The target is the viral A-type inclusion protein from Cytophagales, possibly one domain of it.

Target sequence: MKIITGVLLVFSLLAGSCQSETKEHSHPDGTTNAAGPVAELEKQVLATHDSVMTQMSELMRLKKVVSTQLEKATDAATKQRGLAVREQLDGADQLMMDWMHEYNGDTLKKLDQAQGLVYLKDQQTKVNTVREAMQKSLADAKRYVD

Starting binder: MRFLRSPENREFLRYFMKYFRMQGGIRNEREFERFFEENEGIEDEEELFELLVREFPNVRDERRVRRAFRRFIRALRQ

Backbone model:
């Protein structure tokens, strides 16, 4: 674990930038929830999902290419690597599909602000896991096919 | 719907369907598939999108969904 002390003057950067917008953006009329903390965190969660969504065509392409190379592989080591890579791609696909099935905007409507933030922080962790699995599976698959 | 014959296109449709459901557009996959079956032959992506939001008016963020739809349709044409 690395401790980045001097660079974490960035705390003031993160806090200053985010808090400056948050505090200055405490909604003068206070009637629109679209810009509230829950809405802002949901926007971040969905932005991560949208980023993973842009990778789905490459996922589909690599699943096909890896499967084709597995049919041609003649040595056991290459076959074992290809099977592991295909399992990773299938796993990333399943995580994405499961997350999209689980995520529920109607749940947010039923929660108060504190509960909504807890729900969204949990969902943020989950969608970040999807993104990481997607990135790793795509990288390993690209290495395998080239 | 000719584009539903390709495994890749069906997989894209599954992903967009989940996304559209997340945005409040549909409640189940059959509604989404029926829409595309009923609008077979519409080639103009903007016309198709306008019909989609007319059929499913509860979609939360139409501008975001329109961008995702354009990516989806353009991927199907690849």
């Amino acid at each position: 674990m690395k401790i980045i002390t001097g660079v974490l003057l960035v705390f003031s950067l993160l806090a200053g930038s985010c808090q400056s917008e948050t505090k200055e953006h405490s909604h003068p009329d206070g009637t629109t929830n679209a810009a509230g903390p829950v809405a802002e965190l949901e926007k971040q969660v969905l932005a991560t999902h949208d980023s993973v969504m842009t990778q789905m065509s490459e996922l589909m392409r690599l699943k096909k290419v890896v499967s084709t190379q597995l049919e041609k592989a003649t040595d056991a080591a290459t076959k074992q690597r290809g099977l592991a890579v295909r399992e990773q791609l299938d796993g990333a696909d399943q995580l994405m599909m499961d997350w999209m099935h689980e995520y529920n905007g109607d749940t947010l409507k039923k929660l108060d602000q504190a509960q909504g933030l807890v729900y969204l922080k949990d969902q943020q962790t989950k969608v970040n896991t999807v993104r990481e699995a997607m990135q790793k599976s795509l990288a390993d698959a690209k290495r395998y096919v080239d | 719907m000719r584009f539903l014959r390709s495994p890749e296109n069906r997989e894209f449709l599954r992903y967009f369907m989940k996304y559209f459901r997340m945005q409040g557009g549909i409640r189940n996959e059959r509604e989404f598939e029926r829409f595309f079956e009923e609008n077979e032959g519409i080639e103009d992506e903007e016309e198709l999108f306008e019909l989609l939001v007319r059929e499913f008016p509860n979609v939360r963020d139409e501008r975001r969904v329109r961008r995702a739809f354009r990516r989806f349709i353009r991927a199907l044409r690849q």

All structures and binding outcomes here are computed, and only experiments could confirm them.

What does Glu11→Val/Met22→Tyr do to the starting binder, the first parent? In its first helix, Glu11 touches target Met60 and forms a salt bridge with Lys63, while Met22 nestles against target His49, Trp99, Met100 and Tyr103.

Result: Predicted affinity falls sharply, and no reliable bound structure emerges. Tyrosine may fit poorly where flexible methionine sat, though either substitution could be responsible.

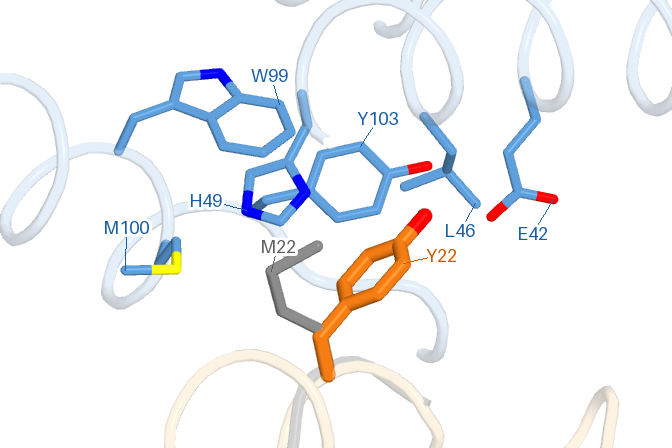
Met22→Tyr overlaid on the parent's pose, with the old side chain gray, the new one orange, and target residues including His49 and Trp99 blue. Only one of the repeated predictions is pictured each time, with dashes for its possible hydrogen bonds; a bond that most other predictions lack is treated as absent in the text.

How does Glu8→Lys/Phe12→Asp fare? Binder Glu8 pairs with target Lys64, and Phe12 rests against target Ser57 and Met60.

Result: The candidate ranks worse, and its placement is uncertain. Lysine facing lysine and a charge beside methionine are both plausible costs.

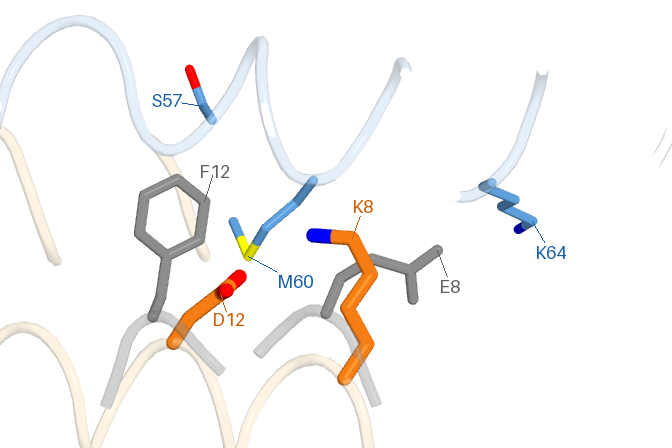
Glu8→Lys/Phe12→Asp overlaid near target Ser57, Met60 and Lys64.

What about Glu11→Arg/Arg64→His? Glu11 lies near the like-charged target Asp93. Arg64, in the binder's fourth helix, touches target Leu46 and forms a salt bridge with Asp50.

Result: This is a poorer predicted binder, without dependable contacts. Losing the parent's salt bridges could outweigh any new attraction to target Asp93.

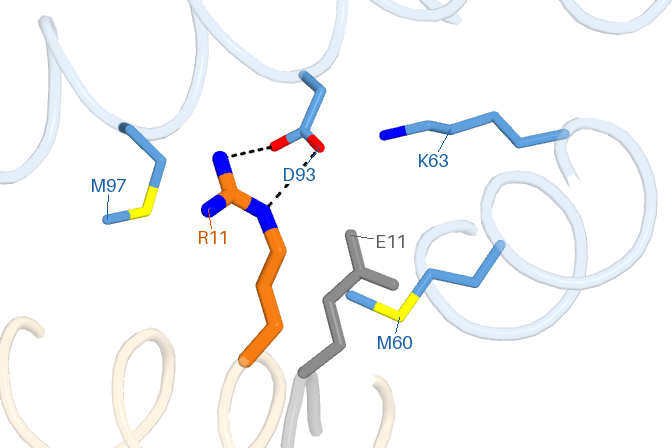
Glu11→Arg beside target Lys63 and Asp93.

What follows from Arg14→Val/Tyr19→Asn? In the first helix, Arg14 grazes target Met97 and Tyr19 leans on target His49.

Result: Predicted affinity falls steeply. The pose is unresolved, but asparagine may be too small and polar to replace the ring.

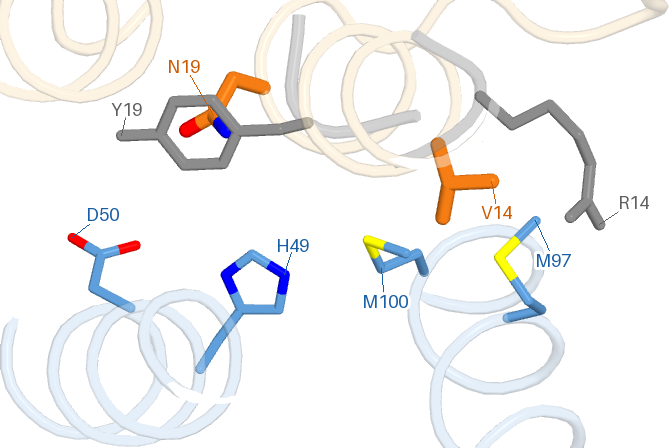
Arg14→Val/Tyr19→Asn overlaid near target His49 and Met97.

How does Glu11→Asn/Arg14→Phe compare? It replaces the partner of target Lys63 and the arginine skimming target Met97.

Result: It ranks worse. Neutral asparagine cannot form a salt bridge, but without a trustworthy structure the cause stays open.

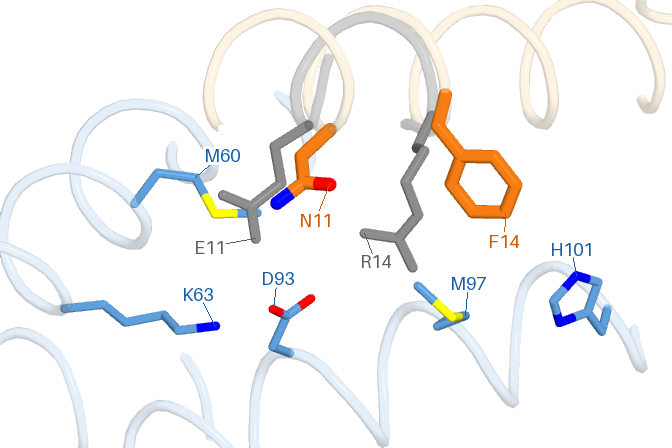
Glu11→Asn/Arg14→Phe beside target Lys63 and Met97.

And Met22→Thr/Arg27→Tyr? Met22 meets the target patch around Trp99, while Arg27, in a binder loop, has no lasting target contact.

Result: The pair is predicted to diminish binding. New contacts are unclear, though short, branched threonine probably lacks methionine's reach.

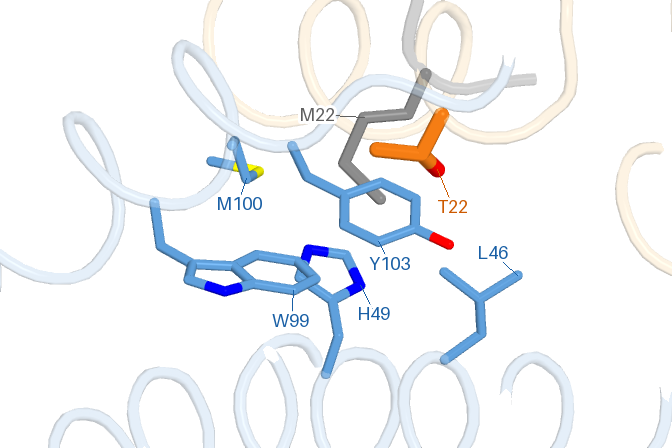
Met22→Thr overlaid near target Trp99 and Met100.

What happens with Glu11→His/Met22→Lys, at the contacts with target Lys63 and Trp99?

Result: Predicted affinity falls, with no settled pose. Lysine is long and flexible like methionine, but its charge may suit that largely nonpolar patch poorly.

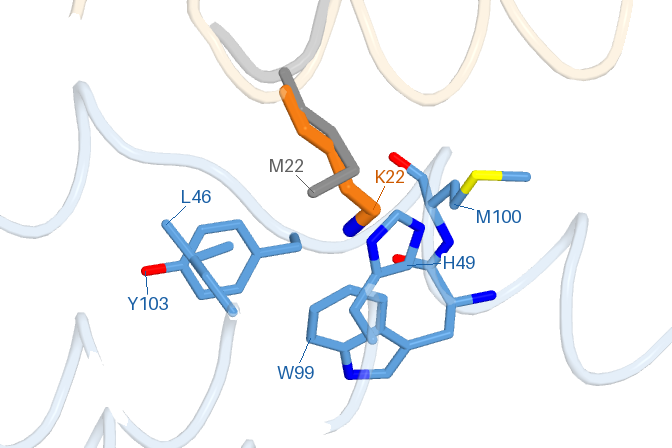
Met22→Lys overlaid near target His49, Trp99 and Tyr103.

Where does Glu11→Ile/Arg14→Met land? Charged residues beside target Met60 and Met97 both become hydrophobic.

Result: The candidate ranks worse and cannot be placed reliably. Simply adding nonpolar groups near these methionines appears insufficient.

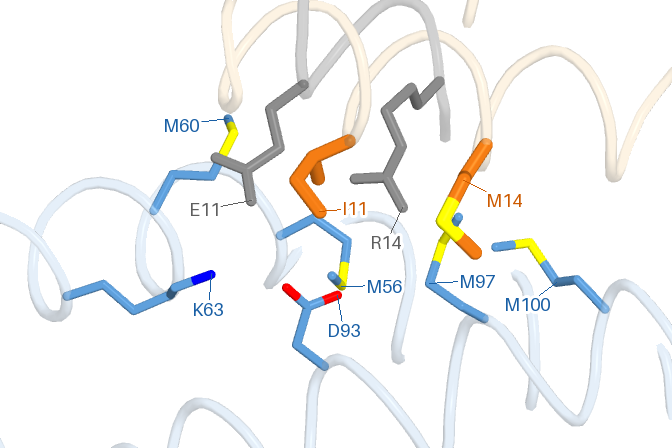
Glu11→Ile/Arg14→Met overlaid near target Met60 and Met97.

What is the effect of Glu11→Ile/Tyr19→His, which alters the partners of target Lys63 and His49?

Result: A poorer predicted binder emerges, its geometry uncertain. Histidine's smaller, more polar ring may pack less well, but isoleucine could also be the cause.

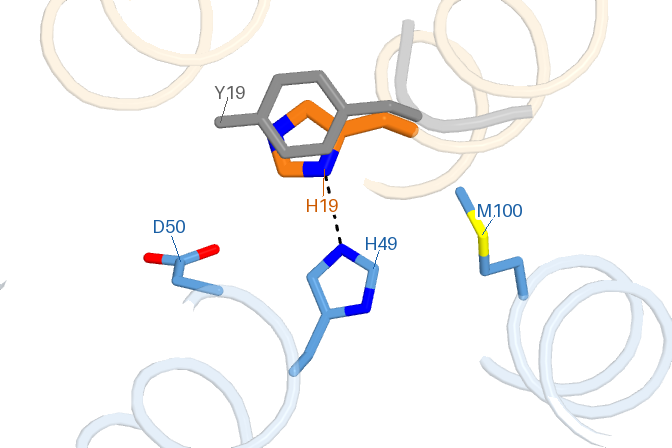
Tyr19→His beside target His49 and Asp50.

How about Tyr15→Val/Arg71→Leu? Tyr15 lies against target Met53, Met56, Met60 and Met97 and hydrogen-bonds to Asp93. Arg71, in the fourth helix, touches target Thr54.

Result: Predicted affinity falls. With no dependable pose, the loss cannot be assigned to either substitution.

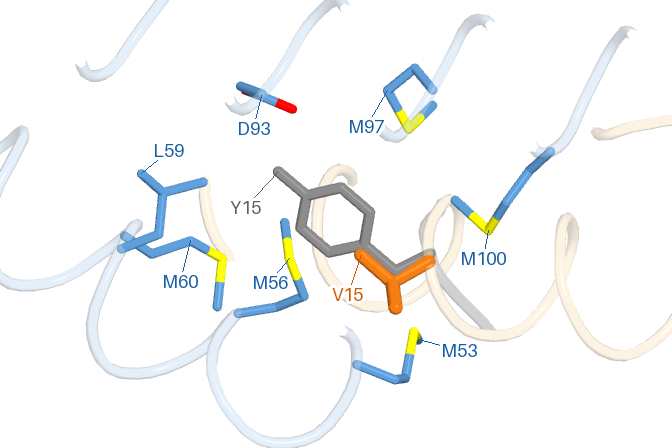
Tyr15→Val overlaid near target Met56, Asp93 and Met97.

What does Arg21→Leu/Met22→Asn bring? Arg21 brushes target His101, next to where Met22 meets target Trp99 and Met100.

Result: It ranks far worse. Contacts cannot be read reliably, but short, polar asparagine plausibly gives up methionine's hydrophobic packing.

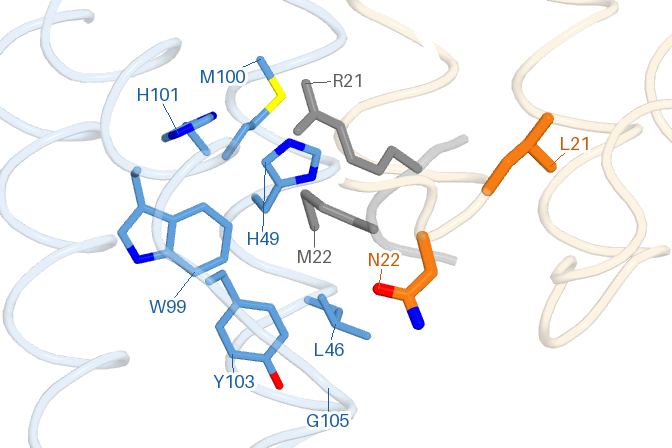
Arg21→Leu/Met22→Asn overlaid near target Trp99 and His101.

And Arg21→Tyr/Met22→Arg, at those same contacts with target His101 and the Trp99 patch?

Result: Predicted affinity falls a long way, leaving the pose undefined. Every replacement of Met22 has accompanied a loss, suggesting that methionine suits this patch, although none was made alone.

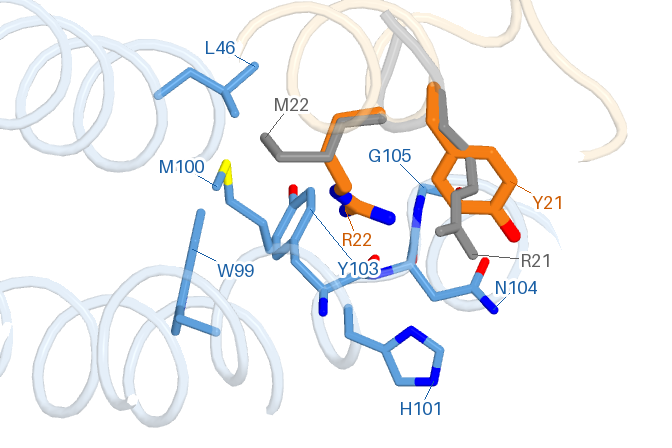
Arg21→Tyr/Met22→Arg overlaid near target Trp99, His101 and Tyr103.

What comes of Glu11→Ala/Tyr19→Phe? It removes the charge paired with target Lys63 and the hydroxyl from the ring against target His49.

Result: Predicted affinity is about unchanged, and the parent stays. Ala11 still touches target Met60, and Phe19 still meets target His49. Both the salt bridge and the hydroxyl seem dispensable, unless opposing effects cancel.

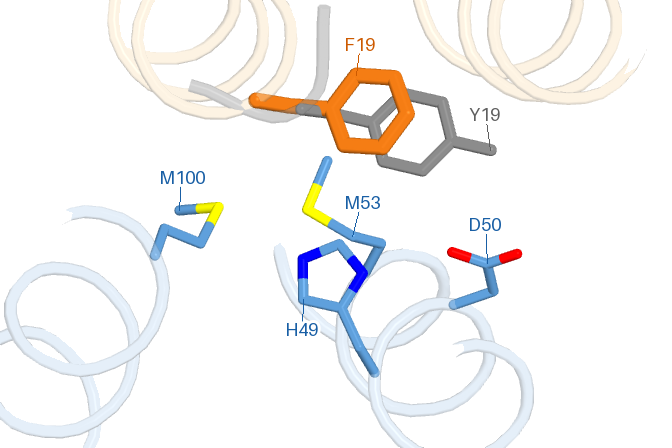
Tyr19→Phe beside target His49 and Met53.

How does Tyr19→Phe/Ala68→Leu fare? Tyr19 rests on target His49, while Ala68, in the fourth helix, makes no consistent target contact.

Result: Predicted affinity rises sharply, and this candidate becomes the parent. Phe19 touches target Met53 as well as His49, and Leu68 reaches target Asp50. Since Phe19 also appeared in the preceding, neutral candidate, leucine filling unused space is the likelier source of the gain, though the two may cooperate.

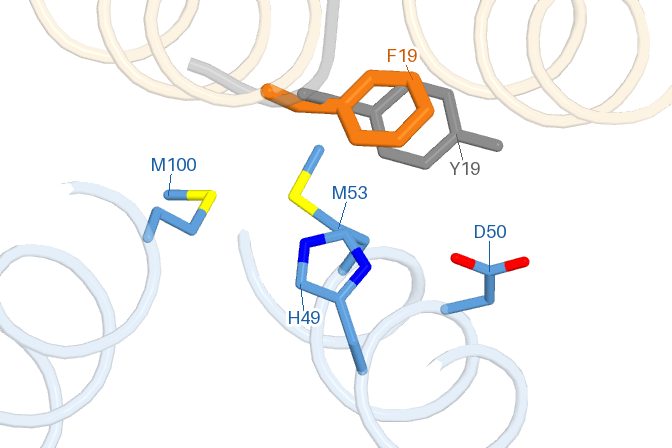
Tyr19→Phe amid target His49, Asp50 and Met53.

What does Phe12→Leu/Tyr15→Val do? In this parent, Phe12 touches target Met56 and Ser57, while Tyr15 contacts target Met56, Met60 and Met97 and hydrogen-bonds to Asp93.

Result: This much better predicted binder becomes the parent. Leu12 meets target Met56, Ser57 and Met60, and Val15 meets target Met53, Met56 and Met97, without the hydrogen bond. Binder Leu68 and Phe72 now reach target Met53, while Met22 leaves target His49. Smaller aliphatic side chains may let both helices settle against the methionines. Val15 ranked worse earlier alongside Leu71, so its value probably depends on the surrounding residues.

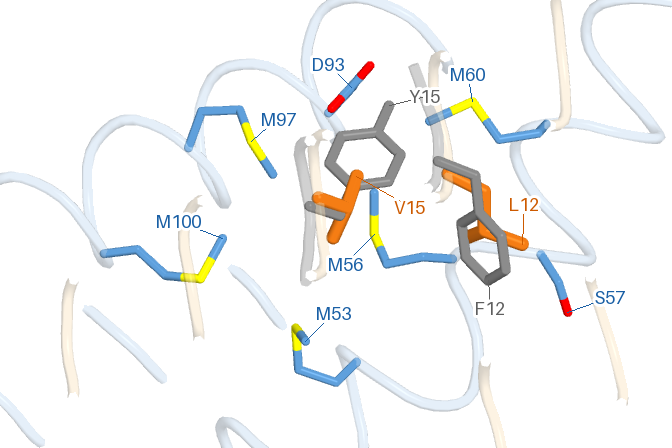
Phe12→Leu/Tyr15→Val beside target Met53, Met56, Met60 and Met97.

What about Lys18→Arg/Phe36→Met? Lys18 only skims target Met97 and Met100, and Phe36, in the second helix, has no stable target contact.

Result: The candidate ranks far worse. Arg18 forms a salt bridge with target Asp93 and lies against Met97, but the binder shifts. Its Glu11 trades target Lys63 for Lys64, Glu8 loses packing against target Lys64, and Leu12 leaves target Met56, while Phe19 and Gln23 gain contacts with target Met100. The new bridge may pull the helix out of place, or losing Phe36 may disturb the binder's fold.

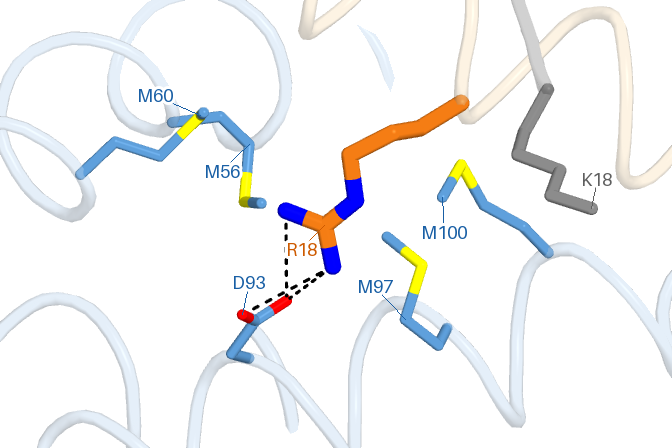
Lys18→Arg beside target Asp93 and Met97.

How does Phe19→Gly/Leu68→Ile compare? Phe19 covers target His49 and Met53, and Leu68 meets target Asp50 and Met53.

Result: It is predicted to diminish binding greatly. Ile68 keeps leucine's partners, whereas Gly19 hardly reaches the target. Renewed contacts from Met22 to target His49 and from Arg60 to target Glu42 do not compensate. The missing ring and glycine's tendency to loosen helices are the likely costs.

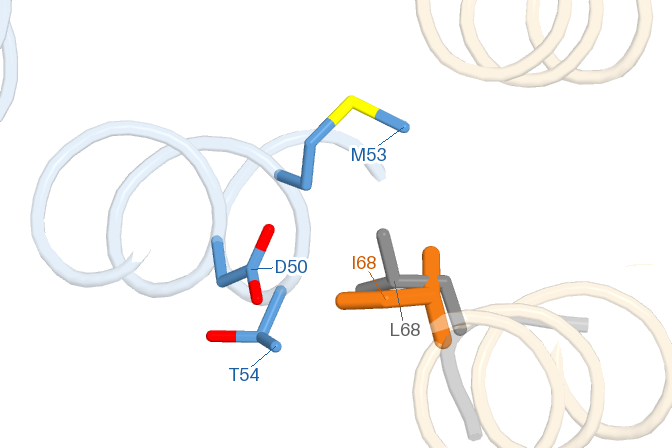
Leu68→Ile beside target Asp50, Met53 and Thr54.

What happens with Leu12→Val/Arg64→Phe? Leu12 touches target Met56, Ser57 and Met60. Arg64 lies along target Leu46, hydrogen-bonds to His49 and forms a salt bridge with Asp50.

Result: Predicted affinity falls heavily, and the bound arrangement is uncertain. Phenylalanine cannot supply arginine's polar bonds, and valine is shorter than leucine, so either may contribute.

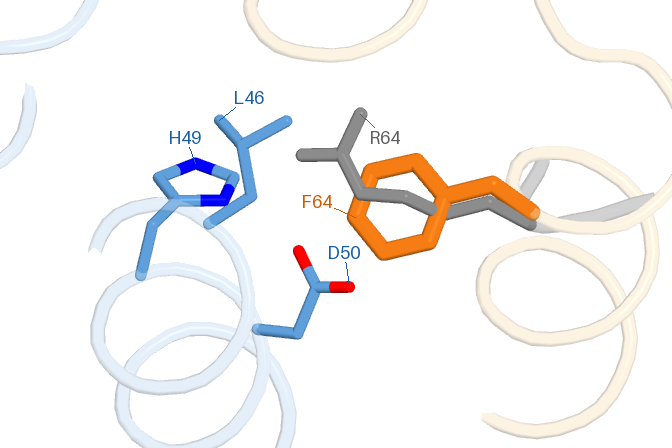
Arg64→Phe overlaid near target Leu46, His49 and Asp50.

The best design overall carries Phe12→Leu/Tyr15→Val/Tyr19→Phe/Ala68→Leu. It ranks far better than the start and has a confidently predicted interface.

Final binder: MRFLRSPENRELLRVFMKFFRMQGGIRNEREFERFFEENEGIEDEEELFELLVREFPNVRDERRVRRLFRRFIRALRQ

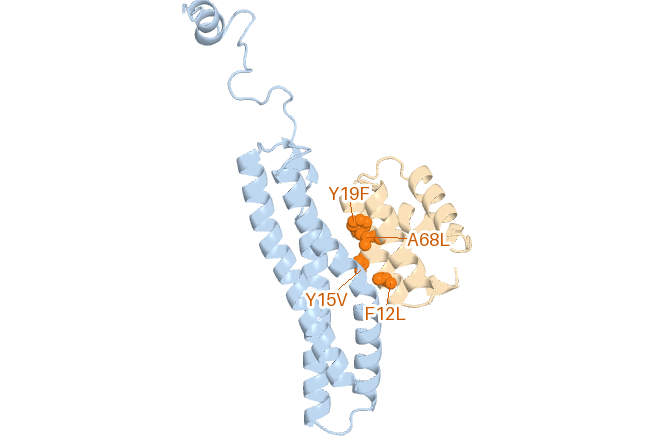
The final complex, with the target pale blue, the binder pale orange and the substituted side chains as orange spheres.

What does this target want from a binder? The predictions favor closely fitted hydrophobic side chains over target Met53, Met56, Met60 and Met97. On the binder, that means aliphatic Leu12 and Val15 together, an aromatic ring at 19, and Leu68 and Phe72 converging on target Met53, with flexible Met22 against target Trp99 and Met100. Around this core, the favored design keeps Arg64 paired with target Asp50 and Glu8 with target Lys64, while the salt bridge from Glu11 appears less essential.

Because the substitutions came in pairs, individual warnings are inferences. The predictions disfavor polar or charged replacements at binder position 22, small or more polar residues at 19, aspartate at 12 and loss of arginine at 64. They also suggest that an extra salt bridge is a poor trade if the hydrophobic core shifts with it.